How does a small helical protein get a grip on a surface that mixes large aromatic rings, positive charges and bare backbone? Each calls for different chemistry, and this site on a DUF1905 domain-containing protein from Bacteroidota has all three: tryptophans on loops, nearby arginines and lysines, and a stretch with adjacent glycines.

Here is the target: MKYQFSAKMWQHQATGGWYFVSLPKTFSKEIRGNLKWQEQGWGRMKAFAEIDQLKWETAIWFDTKLDTYILPIKAAIRKKRNLEIHQTMEITLFI

And here is our starting minibinder, 91 residues long: MSLDELFYEFIKESYEVYKKYIKDFDADIVLDFAEELEYQYENGKLSTPEEQIEALDNSIKFFEERSKSPIFKAFIEAMKKHKEKLLKLLQ

The structures and outcomes are all computed, with no measured affinity behind them.

The binder meets the target mainly through its second and third helices and neighboring loops. Each design modifies the best sequence so far, which we call the parent sequence. Substituted residues always belong to the binder, and the partners they touch belong to the target.

We begin with Ile29 to Val and Glu51 to Leu. Ile29, on helix 2, rests against Trp18, Trp42 and Arg44, while Glu51, on helix 3, grazes Thr15. This design ranks higher and becomes the parent sequence. Val29 keeps Trp18 and Arg44, Leu51 stays peripheral, and binder Glu54 and Asn58 gain hydrogen bonds to Thr15. Perhaps helix 3 settles better against that loop, though we cannot credit either substitution alone.

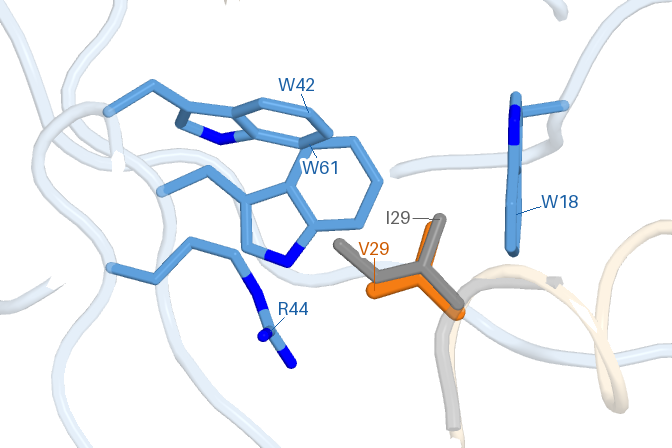
Ile29 to Val near target Trp18, Trp42 and Arg44, with the old side chain gray, the new one orange and target residues blue. Dashes in these pictures mark polar contacts in a single prediction; the text follows the consensus of the predictions, so the two can differ.

Now take Val29 to Tyr, Phe33 to Val and Asn58 to Gln. Val29 and Phe33 share Trp18, and Asn58 touches Gln13 and bonds to the Thr15 backbone. Predicted affinity is far lower. Tyr29 reaches Trp42 and Trp61, but Gln58 lacks the backbone bond, and binder Asp28 loses its salt bridge to Arg44. The bulky tyrosine may displace its neighbors.

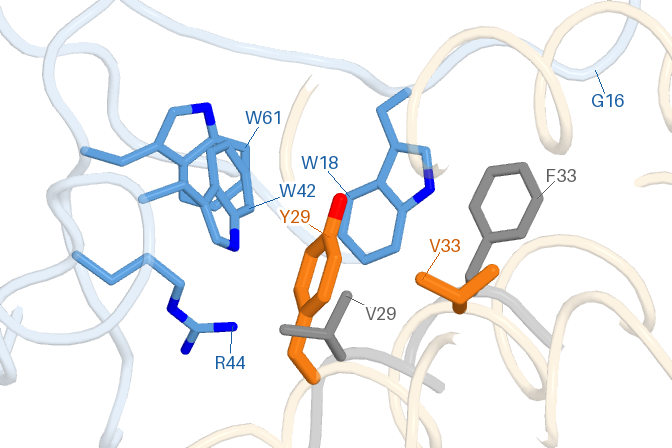
Val29 to Tyr and Phe33 to Val among target Trp18, Trp42, Arg44 and Trp61.

Next come Ser59 to Asn, Arg66 to Lys and Lys68 to Asp. On helix 3, Ser59 brushes Gly16, and Arg66 lies against Trp42 and pairs with target Asp63; Lys68, in a loop, has no lasting partner. The ranking hardly moves, so the parent sequence stays. Asn59 adds a hydrogen bond to the Gly16 backbone, and Lys66 preserves both of arginine's interactions, suggesting that either positive side chain serves.

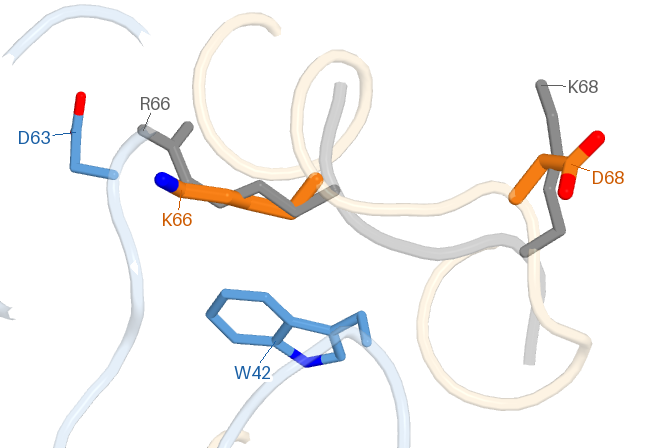
Arg66 to Lys and Lys68 to Asp, with target Trp42 and Asp63.

Consider Leu51 to Phe, Ala55 to Ser and Phe63 to Gly, all on helix 3. Ala55 sits against Thr15, which Leu51 only skims, and Phe63 just reaches Trp18. The design ranks far lower. Phe51 now leans on Thr15, but Ser55 makes only faint contact and binder Asn58 trades its Thr15 bond for one to Gln13. Glycine may also destabilize the helix.

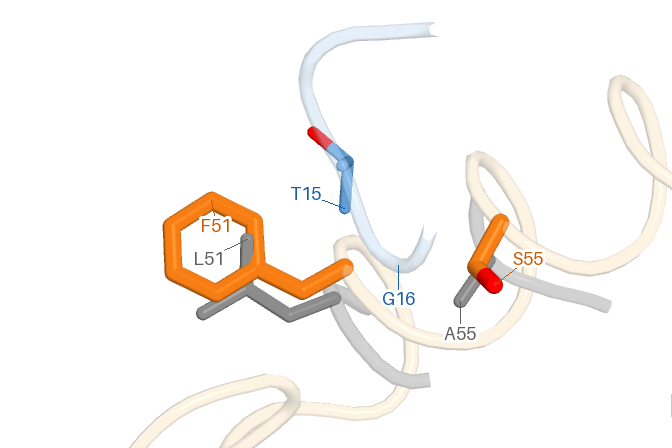
Ala55 to Ser and Leu51 to Phe beside target Thr15 and Gly16.

What about Phe25 to Gln, Asp28 to Lys and Ser67 to Tyr? The loop residue Phe25 covers target Gln40, Arg44 and Lys46; Asp28 pairs with Arg44; Ser67 touches Trp42. Here predicted affinity is much lower. Gln25 makes hydrogen bonds and Tyr67 scarcely meets Trp42, while Lys28 gives up the salt bridge and lands near Lys74. Repulsion between those positive charges probably contributes.

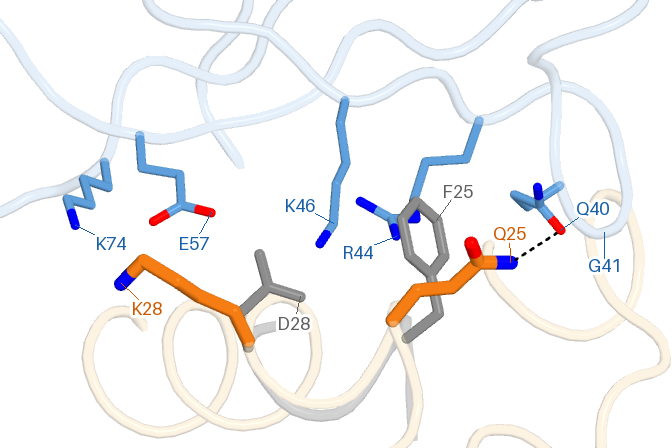
Phe25 to Gln and Asp28 to Lys, with target Gln40, Arg44, Lys46 and Lys74.

Phe25 to Glu and Phe33 to Thr replace the ring beside Arg44 and the ring against Trp18. The result is about level, and neither is kept. Glu25 makes a backbone hydrogen bond to Lys46, and Thr33 both touches Trp18 and hydrogen-bonds to it. Polar contacts apparently compensate for the lost aromatic surface.

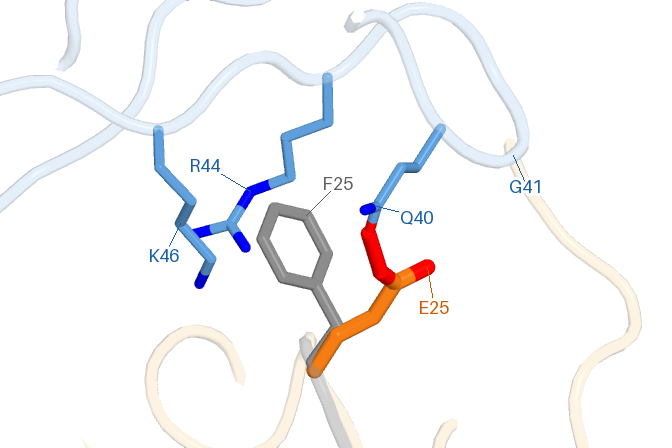
Phe25 to Glu near target Gln40, Arg44 and Lys46.

Another design combines Phe25 to Arg, Asp28 to Lys and Leu51 to Phe. Phe25 and Asp28 both contact Arg44, and Leu51 lies at the edge of Thr15. It ranks lower. Arg25 retains only target Gln40, Lys28 again approaches Lys74, and the hydrogen bonds to Thr15 disappear. Trading an acid for a base seems a poor match for this positive patch.

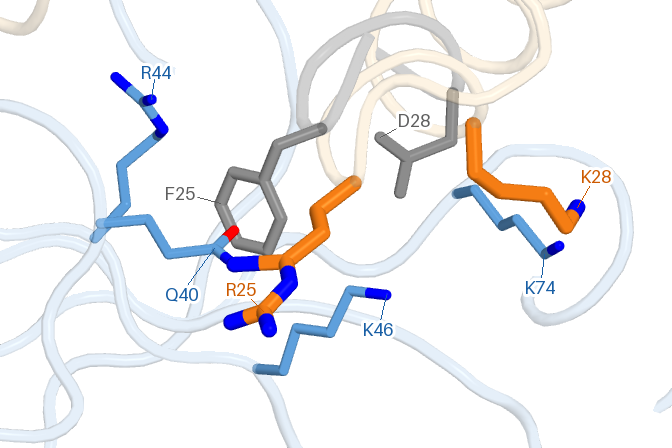
Phe25 to Arg and Asp28 to Lys, with target Gln40, Arg44 and Lys74.

Along helix 2, we have Asp32 to Val, Phe33 to Tyr and Glu36 to Phe. Asp32 and Phe33 touch Trp18, and Asp32 pairs with Lys74. Glu36 touches Tyr19, bonds to the Ala75 backbone and pairs with Arg78. Predicted affinity is far lower, and no reliable binding arrangement emerges. Removing both acids is a plausible cause.

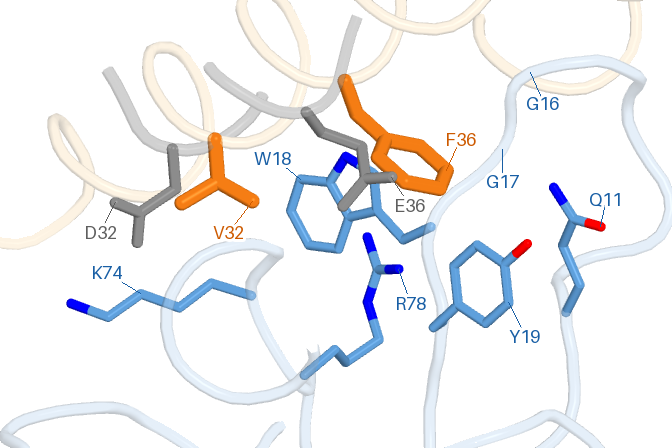
Glu36 to Phe and Asp32 to Val, with target Trp18, Tyr19, Lys74 and Arg78.

Then come Ser14 to Gly, Ser59 to Asn and Leu89 to Met. Ser59 lightly touches Gly16; the others, on helices 1 and 4, have no persistent target contact. The design ranks higher, and all three enter the parent sequence. Asn59 again bonds to the Gly16 backbone, which glycine leaves accessible. That bond brought no net gain in its earlier combination, so contacts alone do not explain this result.

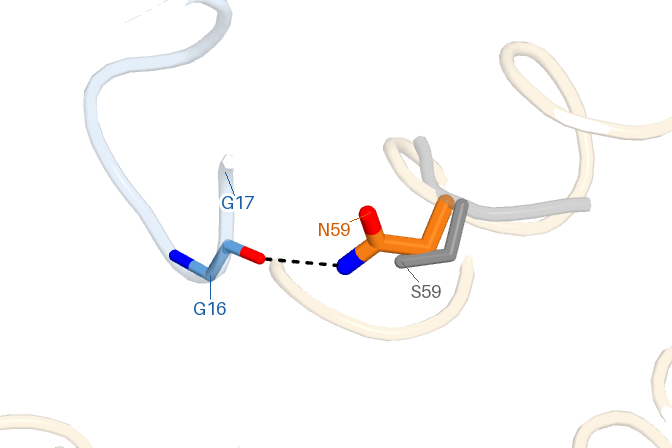
Ser59 to Asn beside target Gly16 and Gly17.

We turn to Phe33 to Tyr, Glu36 to Tyr and Glu54 to His. Phe33 meets Trp18, Glu36 engages Trp18, Tyr19, Ala75 and Arg78, and Glu54 hydrogen-bonds to Thr15. This ranks far lower, with the binder's placement uncertain. Losing the Arg78 salt bridge may matter, although both designs with an aromatic at 36 also carry Tyr33.

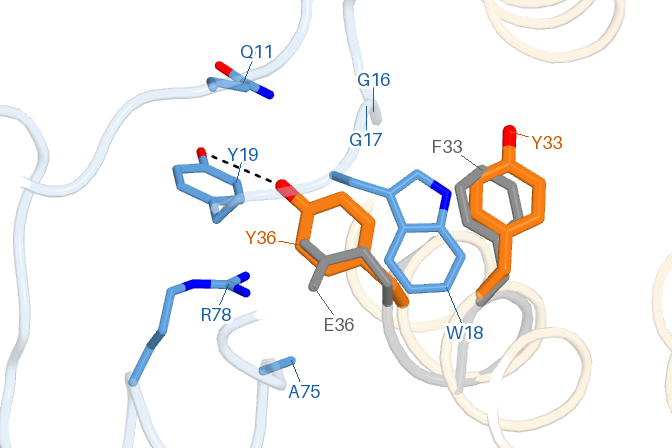
Glu36 to Tyr and Phe33 to Tyr, with target Trp18, Tyr19, Ala75 and Arg78.

Leu37 to Pro and Glu54 to His alter residues that rest on Gly16 and Thr15, respectively. Predicted affinity is lower. Pro37 contacts Trp18 instead, His54 loses the Thr15 bond, and binder Asp28 parts from Arg44, despite new contacts elsewhere. Proline cannot donate a helical hydrogen bond and may distort helix 2.

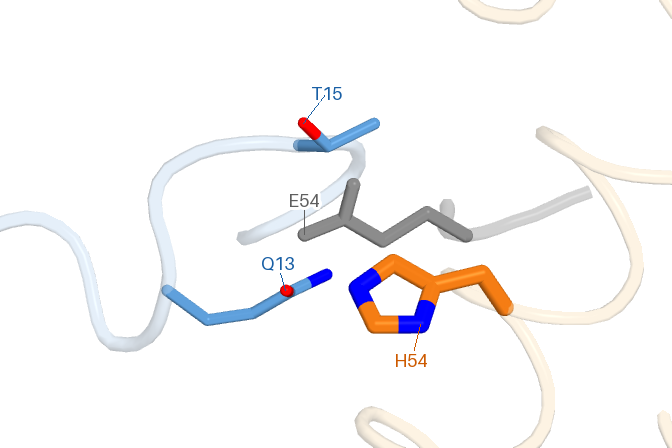
Glu54 to His near target Gln13 and Thr15.

Now consider binder Gln40 to Ile, Asn59 to Gln and Phe62 to His. Gln40 bonds to the backbone of Gly16 and Gly17, Asn59 to that of Gly16, and Phe62 nestles among His12, Trp42 and Trp61. The design ranks much lower. Its modelled complex is too uncertain to read, but isoleucine's side chain cannot hydrogen-bond, so a loosened hold on the glycine loop is one candidate explanation.

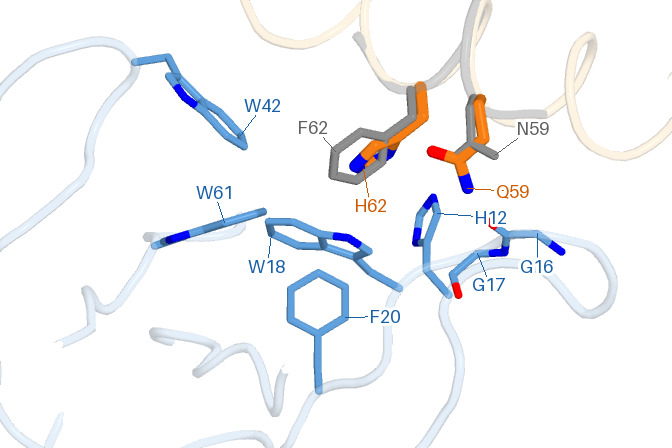
Phe62 to His and Asn59 to Gln, overlaid on the parent pose, with target His12, Gly16, Trp42 and Trp61.

With Phe62 to Ser and Ser67 to Leu, we change that same ring and a loop residue that skims Trp42. Predicted affinity comes out lower. Ser62 only brushes His12 and Gln13, and Leu67 finds no stable partner. Serine is probably too small to fill the space by the tryptophans.

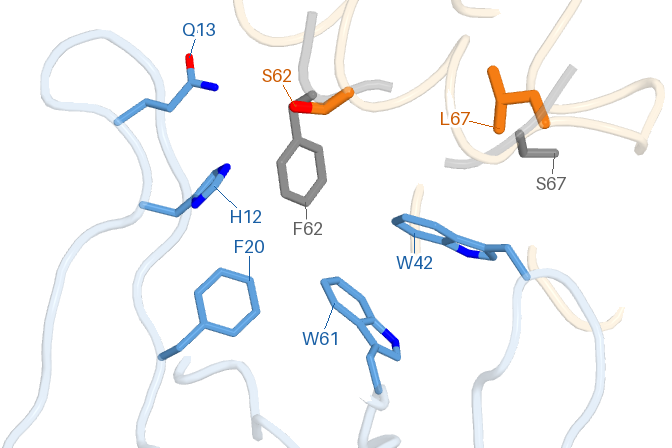
Phe62 to Ser and Ser67 to Leu, with target His12, Gln13, Trp42 and Trp61.

The next design brings together Phe25 to Glu, Phe33 to Thr and Arg66 to Lys. Phe25 lies across target Gln40, Arg44 and Lys46, Phe33 meets Trp18, and Arg66 engages Trp42 and Asp63. It ranks higher and becomes the parent sequence. Thr33 hydrogen-bonds to Trp18, Glu25 makes only glancing contacts, and Lys66 keeps Trp42 without the salt bridge. The new bond and added negative charge may help, but these substitutions appeared earlier in designs that ranked level, so the benefit seems to depend on context.

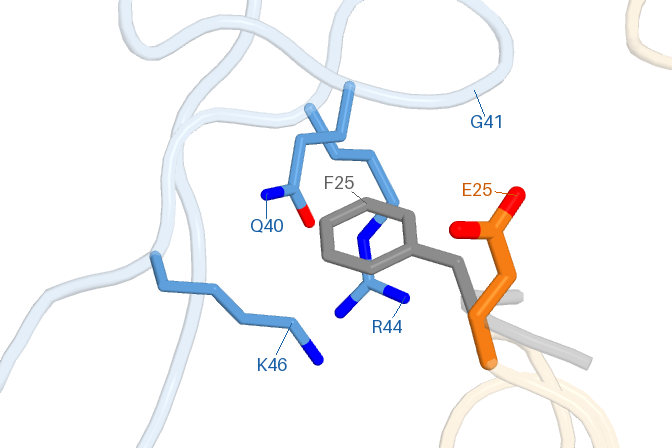
Phe25 to Glu beside target Gln40, Gly41, Arg44 and Lys46.

How about Glu25 to Lys with Ala34 to Val? Glu25 sits loosely near Arg44 and its neighbors, and Ala34 has no regular target partner. Predicted affinity is essentially unchanged, and we keep the parent sequence. Lys25 hardly engages the target and Val34 stays clear, which may explain why reversing this charge is tolerated.

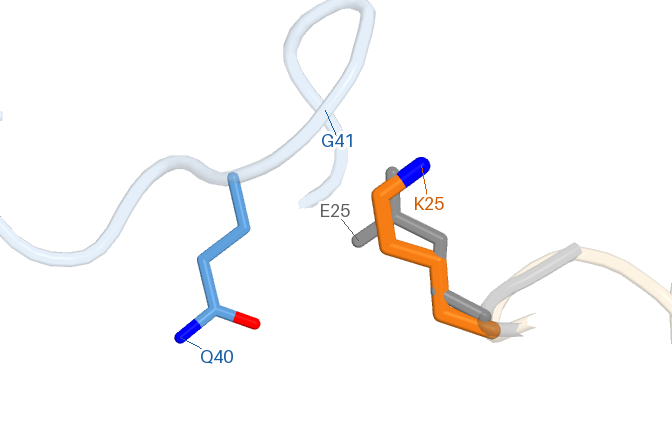
Glu25 to Lys near target Gln40 and Gly41.

Take Asp26 to Gln, Asp32 to Gln and Glu36 to Met. Asp26 bonds to Trp42 and pairs with Arg44, Asp32 touches Trp18 and Lys74, and Glu36 touches Tyr19 and pairs with Arg78. This ranks far lower and yields no dependable complex. The likely reason is the combined loss of acids facing the target's positive groups.

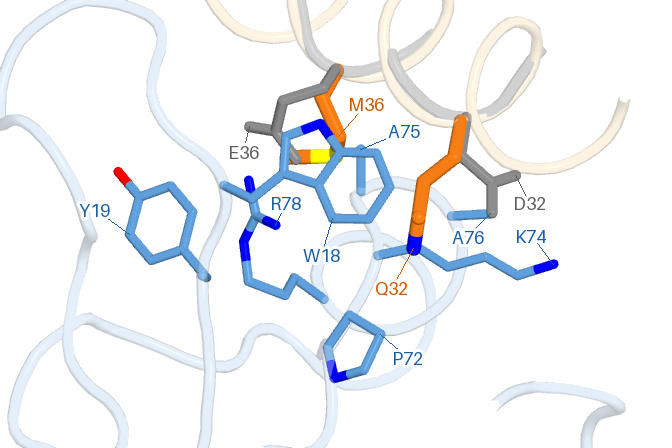
Glu36 to Met and Asp32 to Gln, overlaid on the parent pose, with target Trp18, Tyr19, Lys74 and Arg78.

Next are Asp32 to Arg, Asn59 to Leu and Ser67 to Arg. Asp32 adjoins Trp18 and Lys74, Asn59 bonds to Gly16, and Ser67 grazes Trp42. Predicted affinity is much lower, and the binder cannot be placed with confidence. Arg32 may repel Lys74, and leucine lacks the amide that bonded to the glycine backbone.

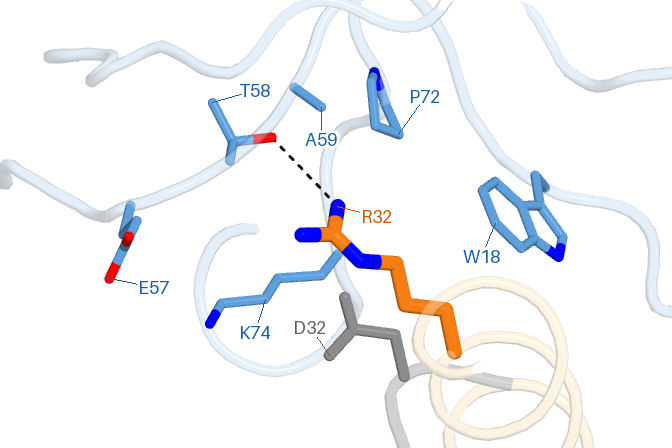
Asp32 to Arg, with target Trp18, Pro72 and Lys74.

Thr33 to Leu and Glu54 to His replace the hydrogen-bonding partners of Trp18 and Thr15. The design ranks lower. Both new side chains still touch those residues, but neither makes the bond, suggesting that polar pairing adds something beyond contact alone.

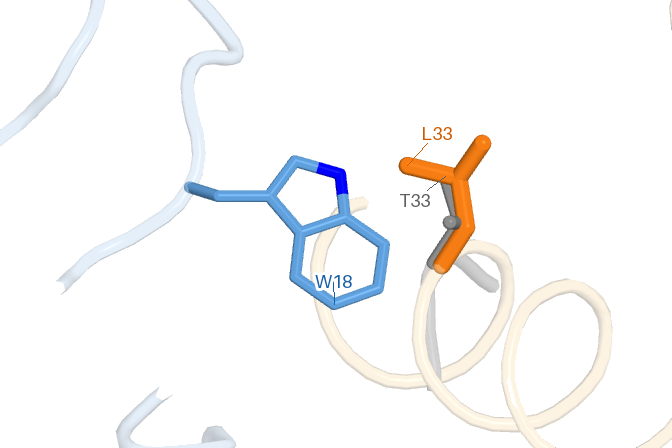
Thr33 to Leu against target Trp18.

Now look at Glu25 to Gln and Asp28 to Leu. Glu25 skims the patch around Arg44, while Asp28 forms a salt bridge with that arginine. Predicted affinity is far lower. Gln25 touches target Gln40 and makes a backbone hydrogen bond to Arg44, but Leu28 has no lasting contact. Since position 25 accepts quite different side chains, the lost salt bridge is the likelier cause, though glutamine is never tested separately.

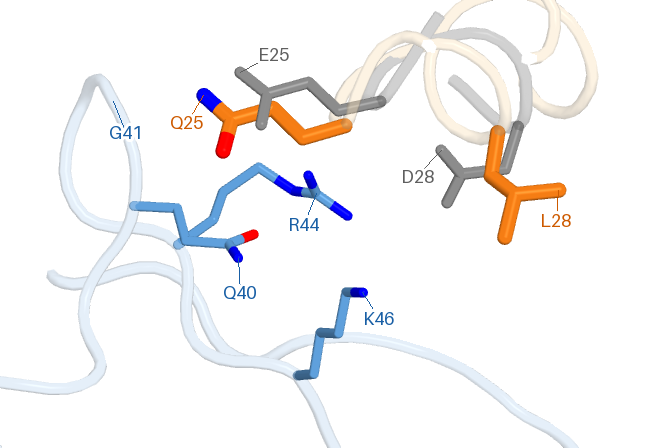
Glu25 to Gln and Asp28 to Leu, with target Gln40, Arg44 and Lys46.

The best design overall carries Ser14 to Gly, Phe25 to Glu, Ile29 to Val, Phe33 to Thr, Glu51 to Leu, Ser59 to Asn and Arg66 to Lys. It ranks far higher than the start, and its interface is predicted with confidence.

Here is its sequence: MSLDELFYEFIKEGYEVYKKYIKDEDADVVLDTAEELEYQYENGKLSTPELQIEALDNNIKFFEEKSKSPIFKAFIEAMKKHKEKLLKMLQ

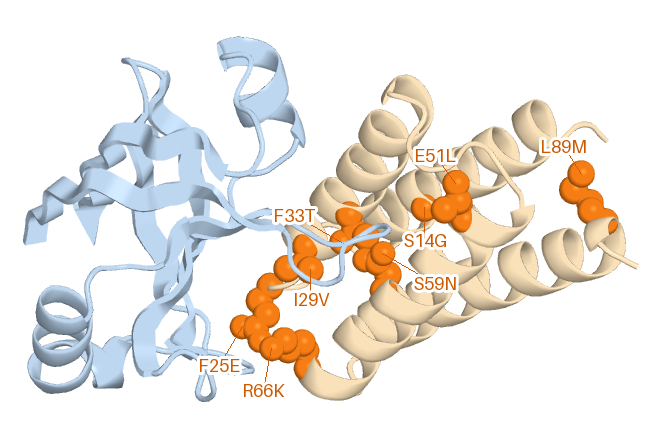
The final complex, with the target pale blue, the binder pale orange and side chains that differ from the start as orange spheres.

So what does this target want? The predictions favor acids at binder positions 26, 28, 32 and 36, facing target Arg44, Lys74 and Arg78. Against target Trp18, they favor a compact valine at 29 and a hydrogen-bonding threonine at 33. Along the target loop from Thr15 to Gly17, they favor polar partners: binder Gln40, Glu54, Asn58 and Asn59. Binder Phe62 supplies a ring against target Trp61, while Lys66 and Phe72 cover target Trp42. Position 25 looks more permissive.

Because the substitutions come in groups, each warning is an inference. Still, the predictions argue against neutralizing or reversing the central acids, crowding helix 2 with tyrosines, putting proline or glycine into the contacting helices, shrinking Phe62, and giving up hydrogen bonds to the glycine loop.